The surface this nanobody covers is built from helices and neighboring loops, where small and nonpolar side chains lie among a few charged ones. It belongs to diphthamide biosynthesis protein 4 from Malassezia. Everything said here about binding, structures and outcomes alike, comes from computational prediction rather than measurement.

Target sequence: MDAAVDVYAVLGVASDADASTVRTAYLNLVRTNHPDKAHGDEIPERIRLINAAYETLRDPSARDEYLKRRAIYLAQNQAARPPRVADTVDIDAFDVVGDGDAMRLVYPCRCGQQYVLCATDLVEYLECSGCSEVIRVLYDSED

Starting nanobody: EVQLVESGGGLVQAGGSLRLSCVASGIDISDSIMAWYRQPPGNERDWVATIIDSSTTYADSVKGRFTVSRDNAKNTLYLQMNSLEPEDTATYYCWDIQHGIWGQGTLVTVSS

Modelled complex:
Amino acid sequence: MDAAVDVYAVLGVASDADASTVRTAYLNLVRTNHPDKAHGDEIPERIRLINAAYETLRDPSARDEYLKRRAIYLAQNQAARPPRVADTVDIDAFDVVGDGDAMRLVYPCRCGQQYVLCATDLVEYLECSGCSEVIRVLYDSED
Amino acid sequence: EVQLVESGGGLVQAGGSLRLSCVASGIDISDSIMAWYRQPPGNERDWVATIIDSSTTYADSVKGRFTVSRDNAKNTLYLQMNSLEPEDTATYYCWDIQHGIWGQGTLVTVSS
Repeated sequence: MDAAVDVYAVLGVASDADASTVRTAYLNLVRTNHPDKAHGDEIPERIRLINAAYETLRDPSARDEYLKRRAIYLAQNQAARPPRVADTVDIDAFDVVGDGDAMRLVYPCRCGQQYVLCATDLVEYLECSGCSEVIRVLYDSED
Repeated sequence: EVQLVESGGGLVQAGGSLRLSCVASGIDISDSIMAWYRQPPGNERDWVATIIDSSTTYADSVKGRFTVSRDNAKNTLYLQMNSLEPEDTATYYCWDIQHGIWGQGTLVTVSS
């Protein structure tokens, strides 16, 4: 099984699931994914992935080998790695400007421009409108 | 171009509800294994739910509160989140396992 594939997610179980939980999840998926959902005479890729994920986890040797490759993959492939940030800023430090659909939240950047956050599309990492600096926005304040 | 774009995140009080969307472009997600993940602040990304065809599965921490659905006509994956708790605060990502594509994430903040 490709290390880029999360075999636990394919089976819909937690990464610490035991063999009994894995087997139960697999059998439920097989029961609910009937052959009449296949198109043409070939097994759909999703069915092949379900079967391969279970084969990877049911055999202790295959599981251990996958987990080693998965750990290496994750260490090397941090596509969702948080970007490098210049600061971490609480949302309460932003100023509100405008109203209605034009409402924005703004925070000054040290470059002299500002970070602009659309109130209807909140993000964790925010790039300055005038430079390439990025900040992390905290929304979960202590109060 | 090929991308997944999450939206619908925001600030919500505990006990509230929020619906996230994941719109796919350049690929058809109707036959894909799709998943939702979340990354709490300062923590690793955690699996939340998987949808395969019409079958859905959930992490124990969200069972009974979260529902995944898919609208194939709109090429969109949804996550309905009910009875939200402060521990649900995270950036939420959709993942197309078969195409190996992540979205950029949408932040959900649950205040007490």

Residues are numbered sequentially along each chain, without an antibody numbering scheme. At the start, the binder's CDR1 offers D31 for a salt bridge with target R46, and I33 lies against target R46 and L49. In CDR2, T50 hydrogen-bonds to the backbone of target A9, I52 meets target L29, R46 and I50, and T57 covers target G12. In CDR3, I97 rests on target A9 and V10, and Q98 on target R46 and L49. The binder's framework adds contacts through Y37, R45 and W47. Each step is compared with the working design, the best one up to that point.

What does T57N do in CDR2?

It gives a better predicted binder and becomes the working design. Asparagine lies against target G12, as threonine does, but the pose shifts and binder I52 loses its contact with target R46. An unbranched attachment to the backbone may let the side chain settle more easily beside a glycine, though the contacts alone do not explain the gain.

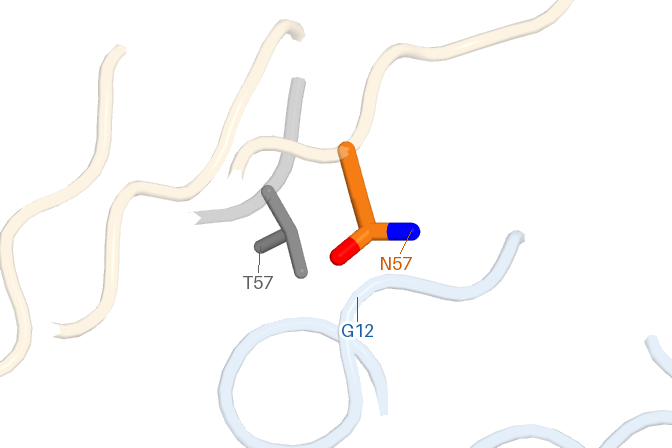
T57N beside target G12, with the old side chain in gray, the new one in orange and the target in blue. The close-ups each come from a single predicted structure, whose polar contacts are dashed; the discussion ignores those that don't recur across predictions.

How does D31S fare in CDR1?

The variant underperforms in silico, so D31 stays. In the working design the aspartate only grazes target R46, and serine does the same in a shifted pose. Even without a close salt bridge, a negative charge near that arginine may supply an attraction that serine lacks.

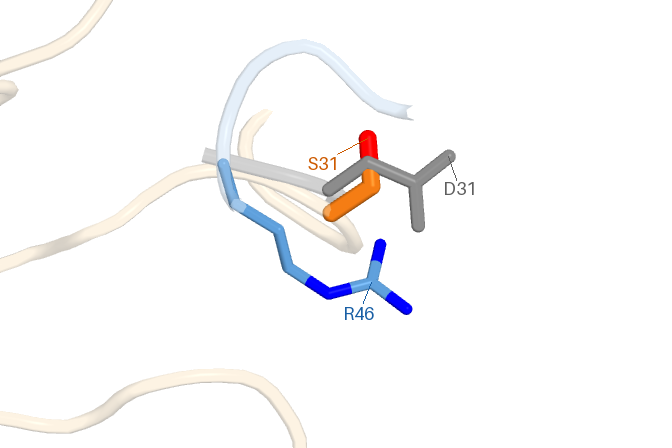
D31S beside target R46.

What comes of adding a methyl group in CDR2 with S55T?

Predicted binding is about the same, and the mutation is not kept. Serine is only just in reach of target T32, whereas threonine hydrogen-bonds to it and leans on target L29. Binder L107 also picks up target Y139, yet these added contacts bring no clear advantage.

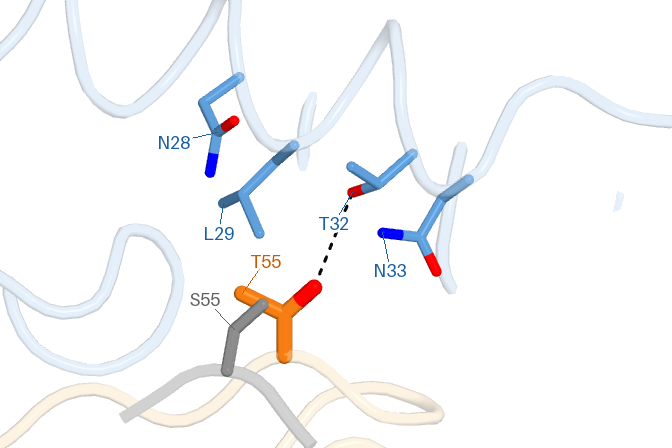
S55T with target N28, L29, T32 and N33.

And I97Q, in CDR3?

This mutation is expected to hurt, and I97 remains. Isoleucine sits against target V10, while the glutamine variant cannot be placed reliably on the target. A polar amide is probably a poor substitute for a hydrocarbon next to that valine.

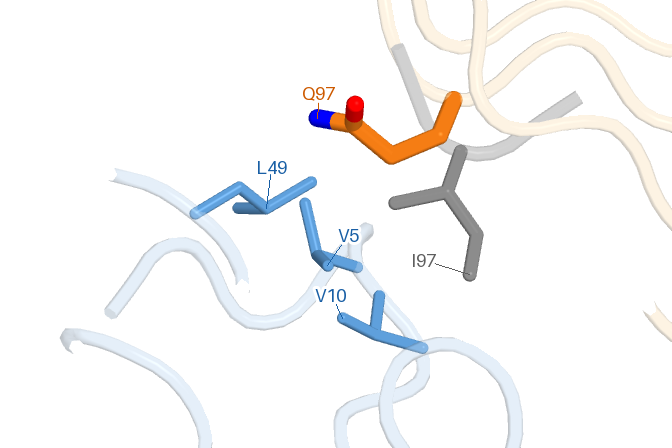
I97Q with target V5, V10 and L49.

Does S54G, which removes a CDR2 side chain, make a difference?

The two designs perform about equally in silico, so S54 stays. Neither residue holds a consistent contact with the target. The neighboring binder residue D53 gains a salt bridge with target R46, perhaps because glycine loosens the loop, but with no evident benefit.

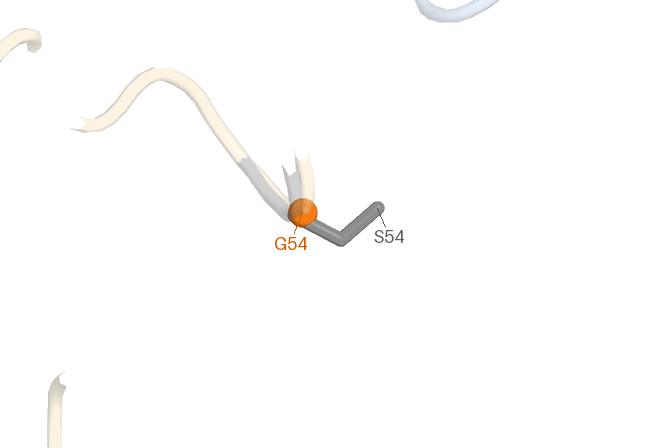
S54G, with the old binder laid onto the new pose and no target residue close enough to draw.

What happens when Q98N shortens an amide side chain in CDR3?

Little changes in predicted binding, and the working design keeps Q98. Glutamine lies along target E45, R46 and L49, while asparagine only brushes them and the pose moves. This suggests that glutamine's contact with this helix adds little, or that the shift compensates for its loss.

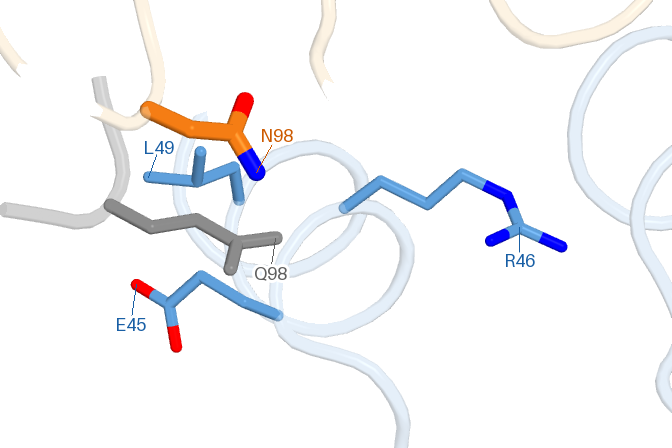
Q98N facing target E45, R46 and L49.

How does a ring in CDR2, from S55H, compare?

It makes a poorer predicted binder and is dropped. Histidine turns serine's faint contact with target T32 into a hydrogen bond, and the pose shifts. Making room for the ring may cost more than the bond returns.

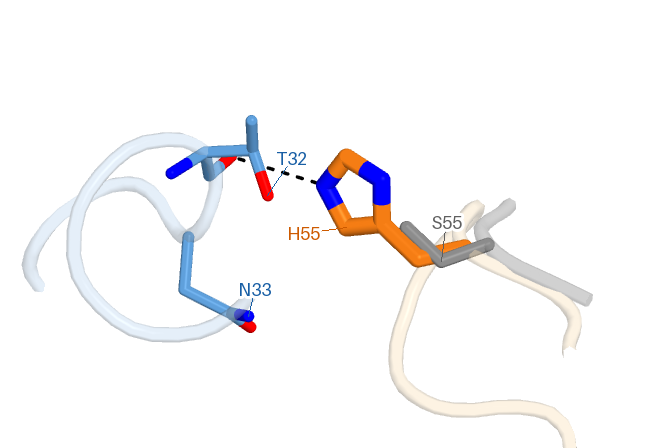
S55H near target T32 and N33.

What about an aromatic residue in CDR3, through I97Y?

The variant is predicted to bind much more weakly, so isoleucine stays. In place of I97's contact with target V10, there is no dependable arrangement of the complex. Tyrosine and glutamine are both longer and more polar than isoleucine, which suggests that this spot suits a compact nonpolar group.

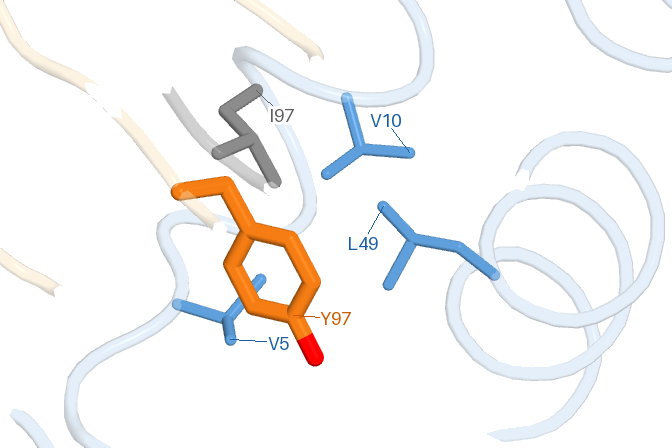
I97Y with target V5, V10 and L49.

What follows from T50I in CDR2?

It underperforms by a wide margin in silico and is set aside. Threonine hydrogen-bonds to the backbone of target A9, and with isoleucine the binder's placement becomes uncertain. Isoleucine is larger and has no hydroxyl, so it may both crowd that backbone and leave it without a polar partner.

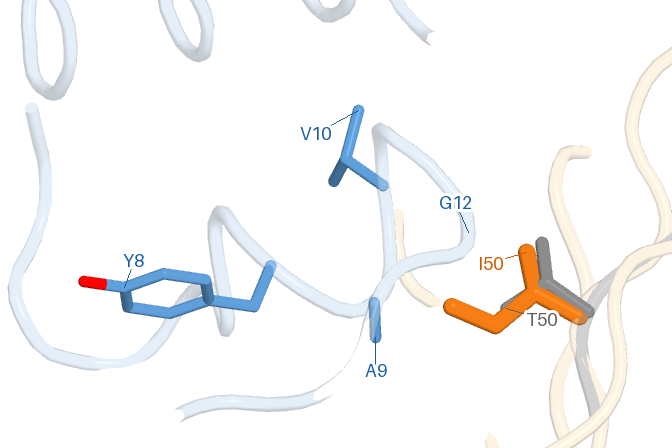
T50I, laid onto the earlier design's pose, with target Y8, A9, V10 and G12.

How does S55T+Q98V perform, changing CDR2 and CDR3 together?

The pair outperforms the working design in silico, and both mutations are carried forward. The pose shifts, and position 55 goes from skimming target T32 to resting on target L29. V98 meets target E45, R46 and L49 as glutamine does, plausibly suiting the leucine and the hydrocarbon stems of the charged residues. Since S55T alone is about neutral, the gain may come from Q98V or from the combination; Q98V is not tried alone.

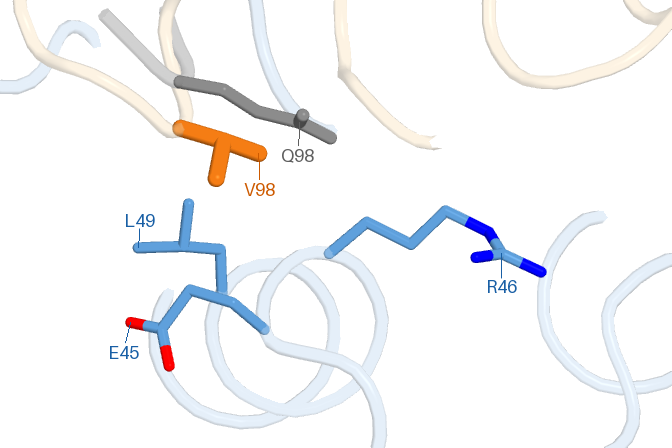
Q98V facing target E45, R46 and L49.

What is the effect of trimming a carbon from CDR2 with I52V?

The binder is predicted to bind more tightly, and V52 joins the working design. Isoleucine touches target L29 and I50, whereas valine keeps only L29. A lost contact does not itself explain a gain, but the smaller side chain may let the surrounding residues seat more comfortably.

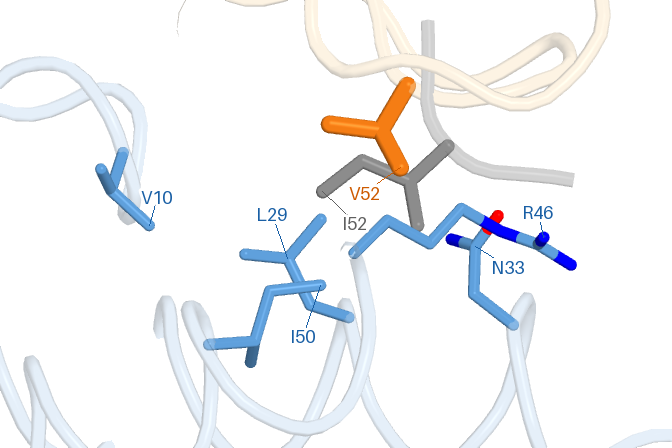
I52V among target V10, L29, N33, R46 and I50.

Where does I33T+D53P, spanning CDR1 and CDR2, lead?

It leads to a far poorer predicted binder, and neither mutation is kept. Beforehand, I33 presses against target R46 and D53 lightly touches target N33; afterward, the model finds no trustworthy binding position. Threonine removes nonpolar surface and proline constrains the loop's backbone, so either or both could be responsible.

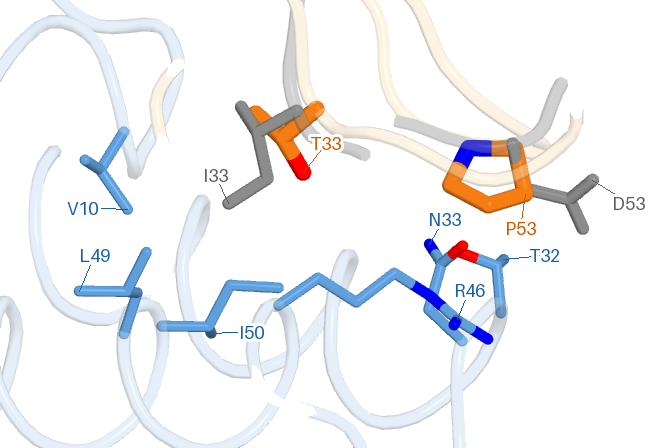
I33T+D53P, laid onto the earlier design's pose, with target V10, T32, N33, R46, L49 and I50.

And if CDR2 receives V52L?

That is expected to hurt a great deal, so valine remains. Leucine keeps the contact with target L29 and also reaches the polar target residue N33. Valine does better than both larger residues tried here, which suggests limited room, and leucine's branch, farther from the backbone, may be especially awkward.

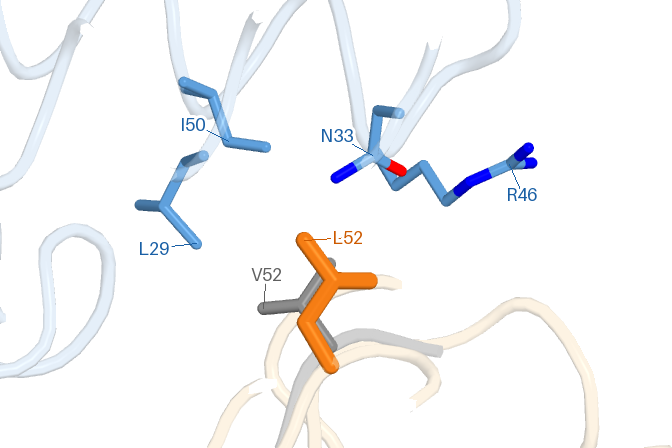
V52L with target L29, N33, R46 and I50.

What does W95K do at the base of CDR3?

It is expected to help, and it enters the working design. Tryptophan lies against target V5 and D6, while lysine makes no lasting target contact, and binder Y37 also loses its packing against D6. The contacts do not account for the improvement. Relief from a bulky ring is one possibility, and a longer-range attraction between lysine and the acidic D6 is another.

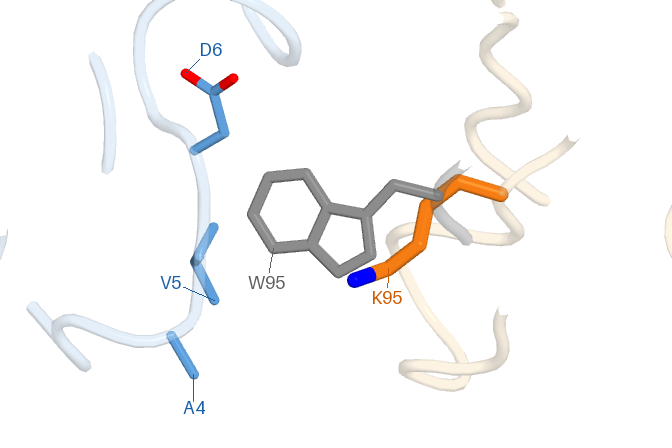
W95K near target A4, V5 and D6.

How does CDR2 respond to T50W?

Predicted binding is far weaker, and T50 is retained. Threonine's hydrogen bond to the backbone of target A9 gives way to a complex with no well-defined arrangement. As with isoleucine, the likely trouble is added bulk together with the loss of a well-placed hydroxyl.

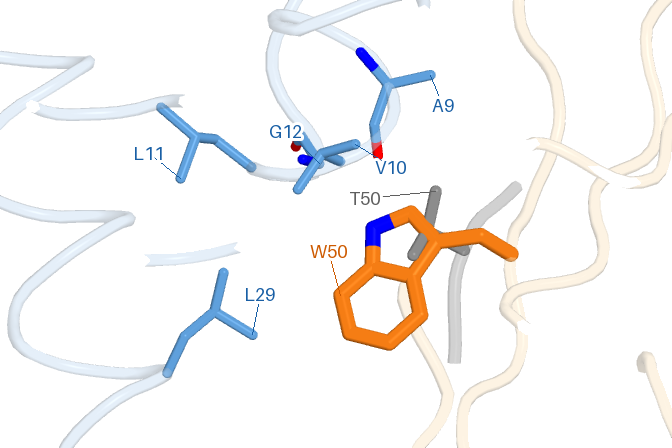
T50W with target A9, V10, L11, G12 and L29.

What if T50I+T55V removes two hydroxyls from CDR2?

The variant underperforms badly in silico and is discarded. In the working design, T50 bonds to the backbone of target A9, while T55 rests on target L29 and now hydrogen-bonds to target T32 and N33. Neither new side chain can form such bonds, and the variant has no reliable placement. T50I alone is very damaging in an earlier step, so the share due to T55V is unknown.

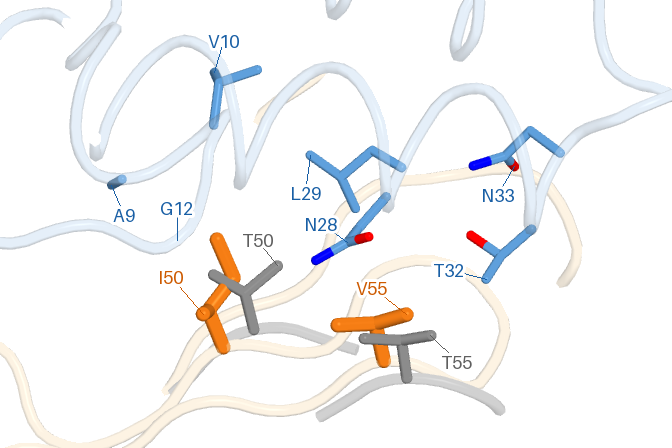
T50I+T55V with target A9, V10, G12, N28, L29, T32 and N33.

What results from I33F in CDR1?

It yields a much poorer predicted binder, and I33 stays. Isoleucine contacts target R46, L49 and I50, whereas phenylalanine contacts target V10 and I50. Binder V52 trades target L29 for R46, binder I97 loses target V10, and binder T50 loses its hydrogen bond to target A9. The ring appears to push its way into the interface at its neighbors' expense.

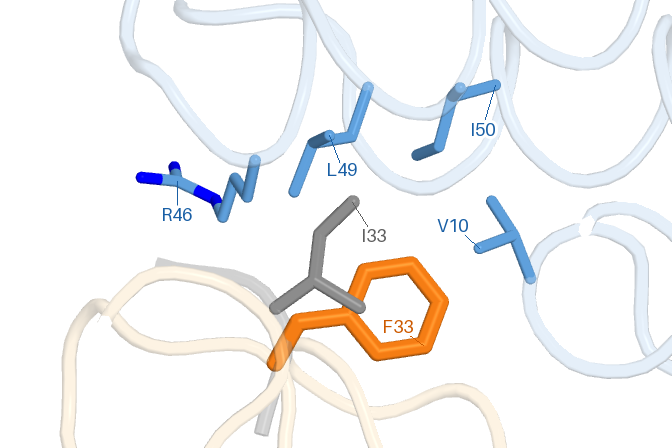
I33F with target V10, R46, L49 and I50.

Which design comes out best overall?

It is the one carrying T57N+S55T+Q98V+I52V+W95K, a far better predicted binder than the starting nanobody, with a confidently modelled interface.

Final nanobody: EVQLVESGGGLVQAGGSLRLSCVASGIDISDSIMAWYRQPPGNERDWVATIVDSTTNYADSVKGRFTVSRDNAKNTLYLQMNSLEPEDTATYYCKDIVHGIWGQGTLVTVSS

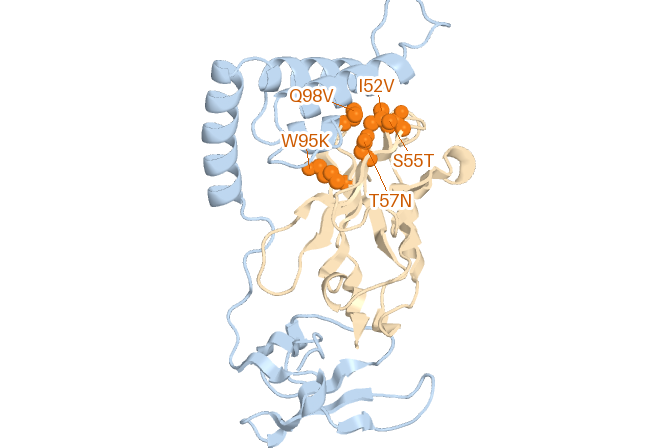
The whole final complex, with the target in pale blue, the binder in pale orange and the side chains that differ from the start as orange spheres.

What, then, does this target want from a binder?

The predictions favor compact aliphatic side chains over the target's helices: binder I33 against target R46, L49 and I50, binder V52 against target L29, and binder I97 against target A9 and V10. Alongside them they favor threonine at binder position 50, small and able to hydrogen-bond to the backbone of target A9.

Around that center, they favor an acidic binder residue 31 near target R46, asparagine at 57 over target G12, and lysine rather than tryptophan at 95. Binder T55 and V98 are supported as a pair, the first meeting target L29, T32 and N33, the second target E45 and R46. The framework also takes part, though no step tests it: Y37 hydrogen-bonds to target D6, W47 covers target A9, G12 and V13, and P41, L107 and T109 meet the patch formed by target L122, V123, E124 and Y139.

The predictions argue against aromatic rings at binder positions 33, 50, 55 and 97, leucine at 52, glutamine at 97, and replacing the threonine at 50 with a larger nonpolar residue. On this surface, they tend to favor a side chain that fits the available space over one that simply adds contacts.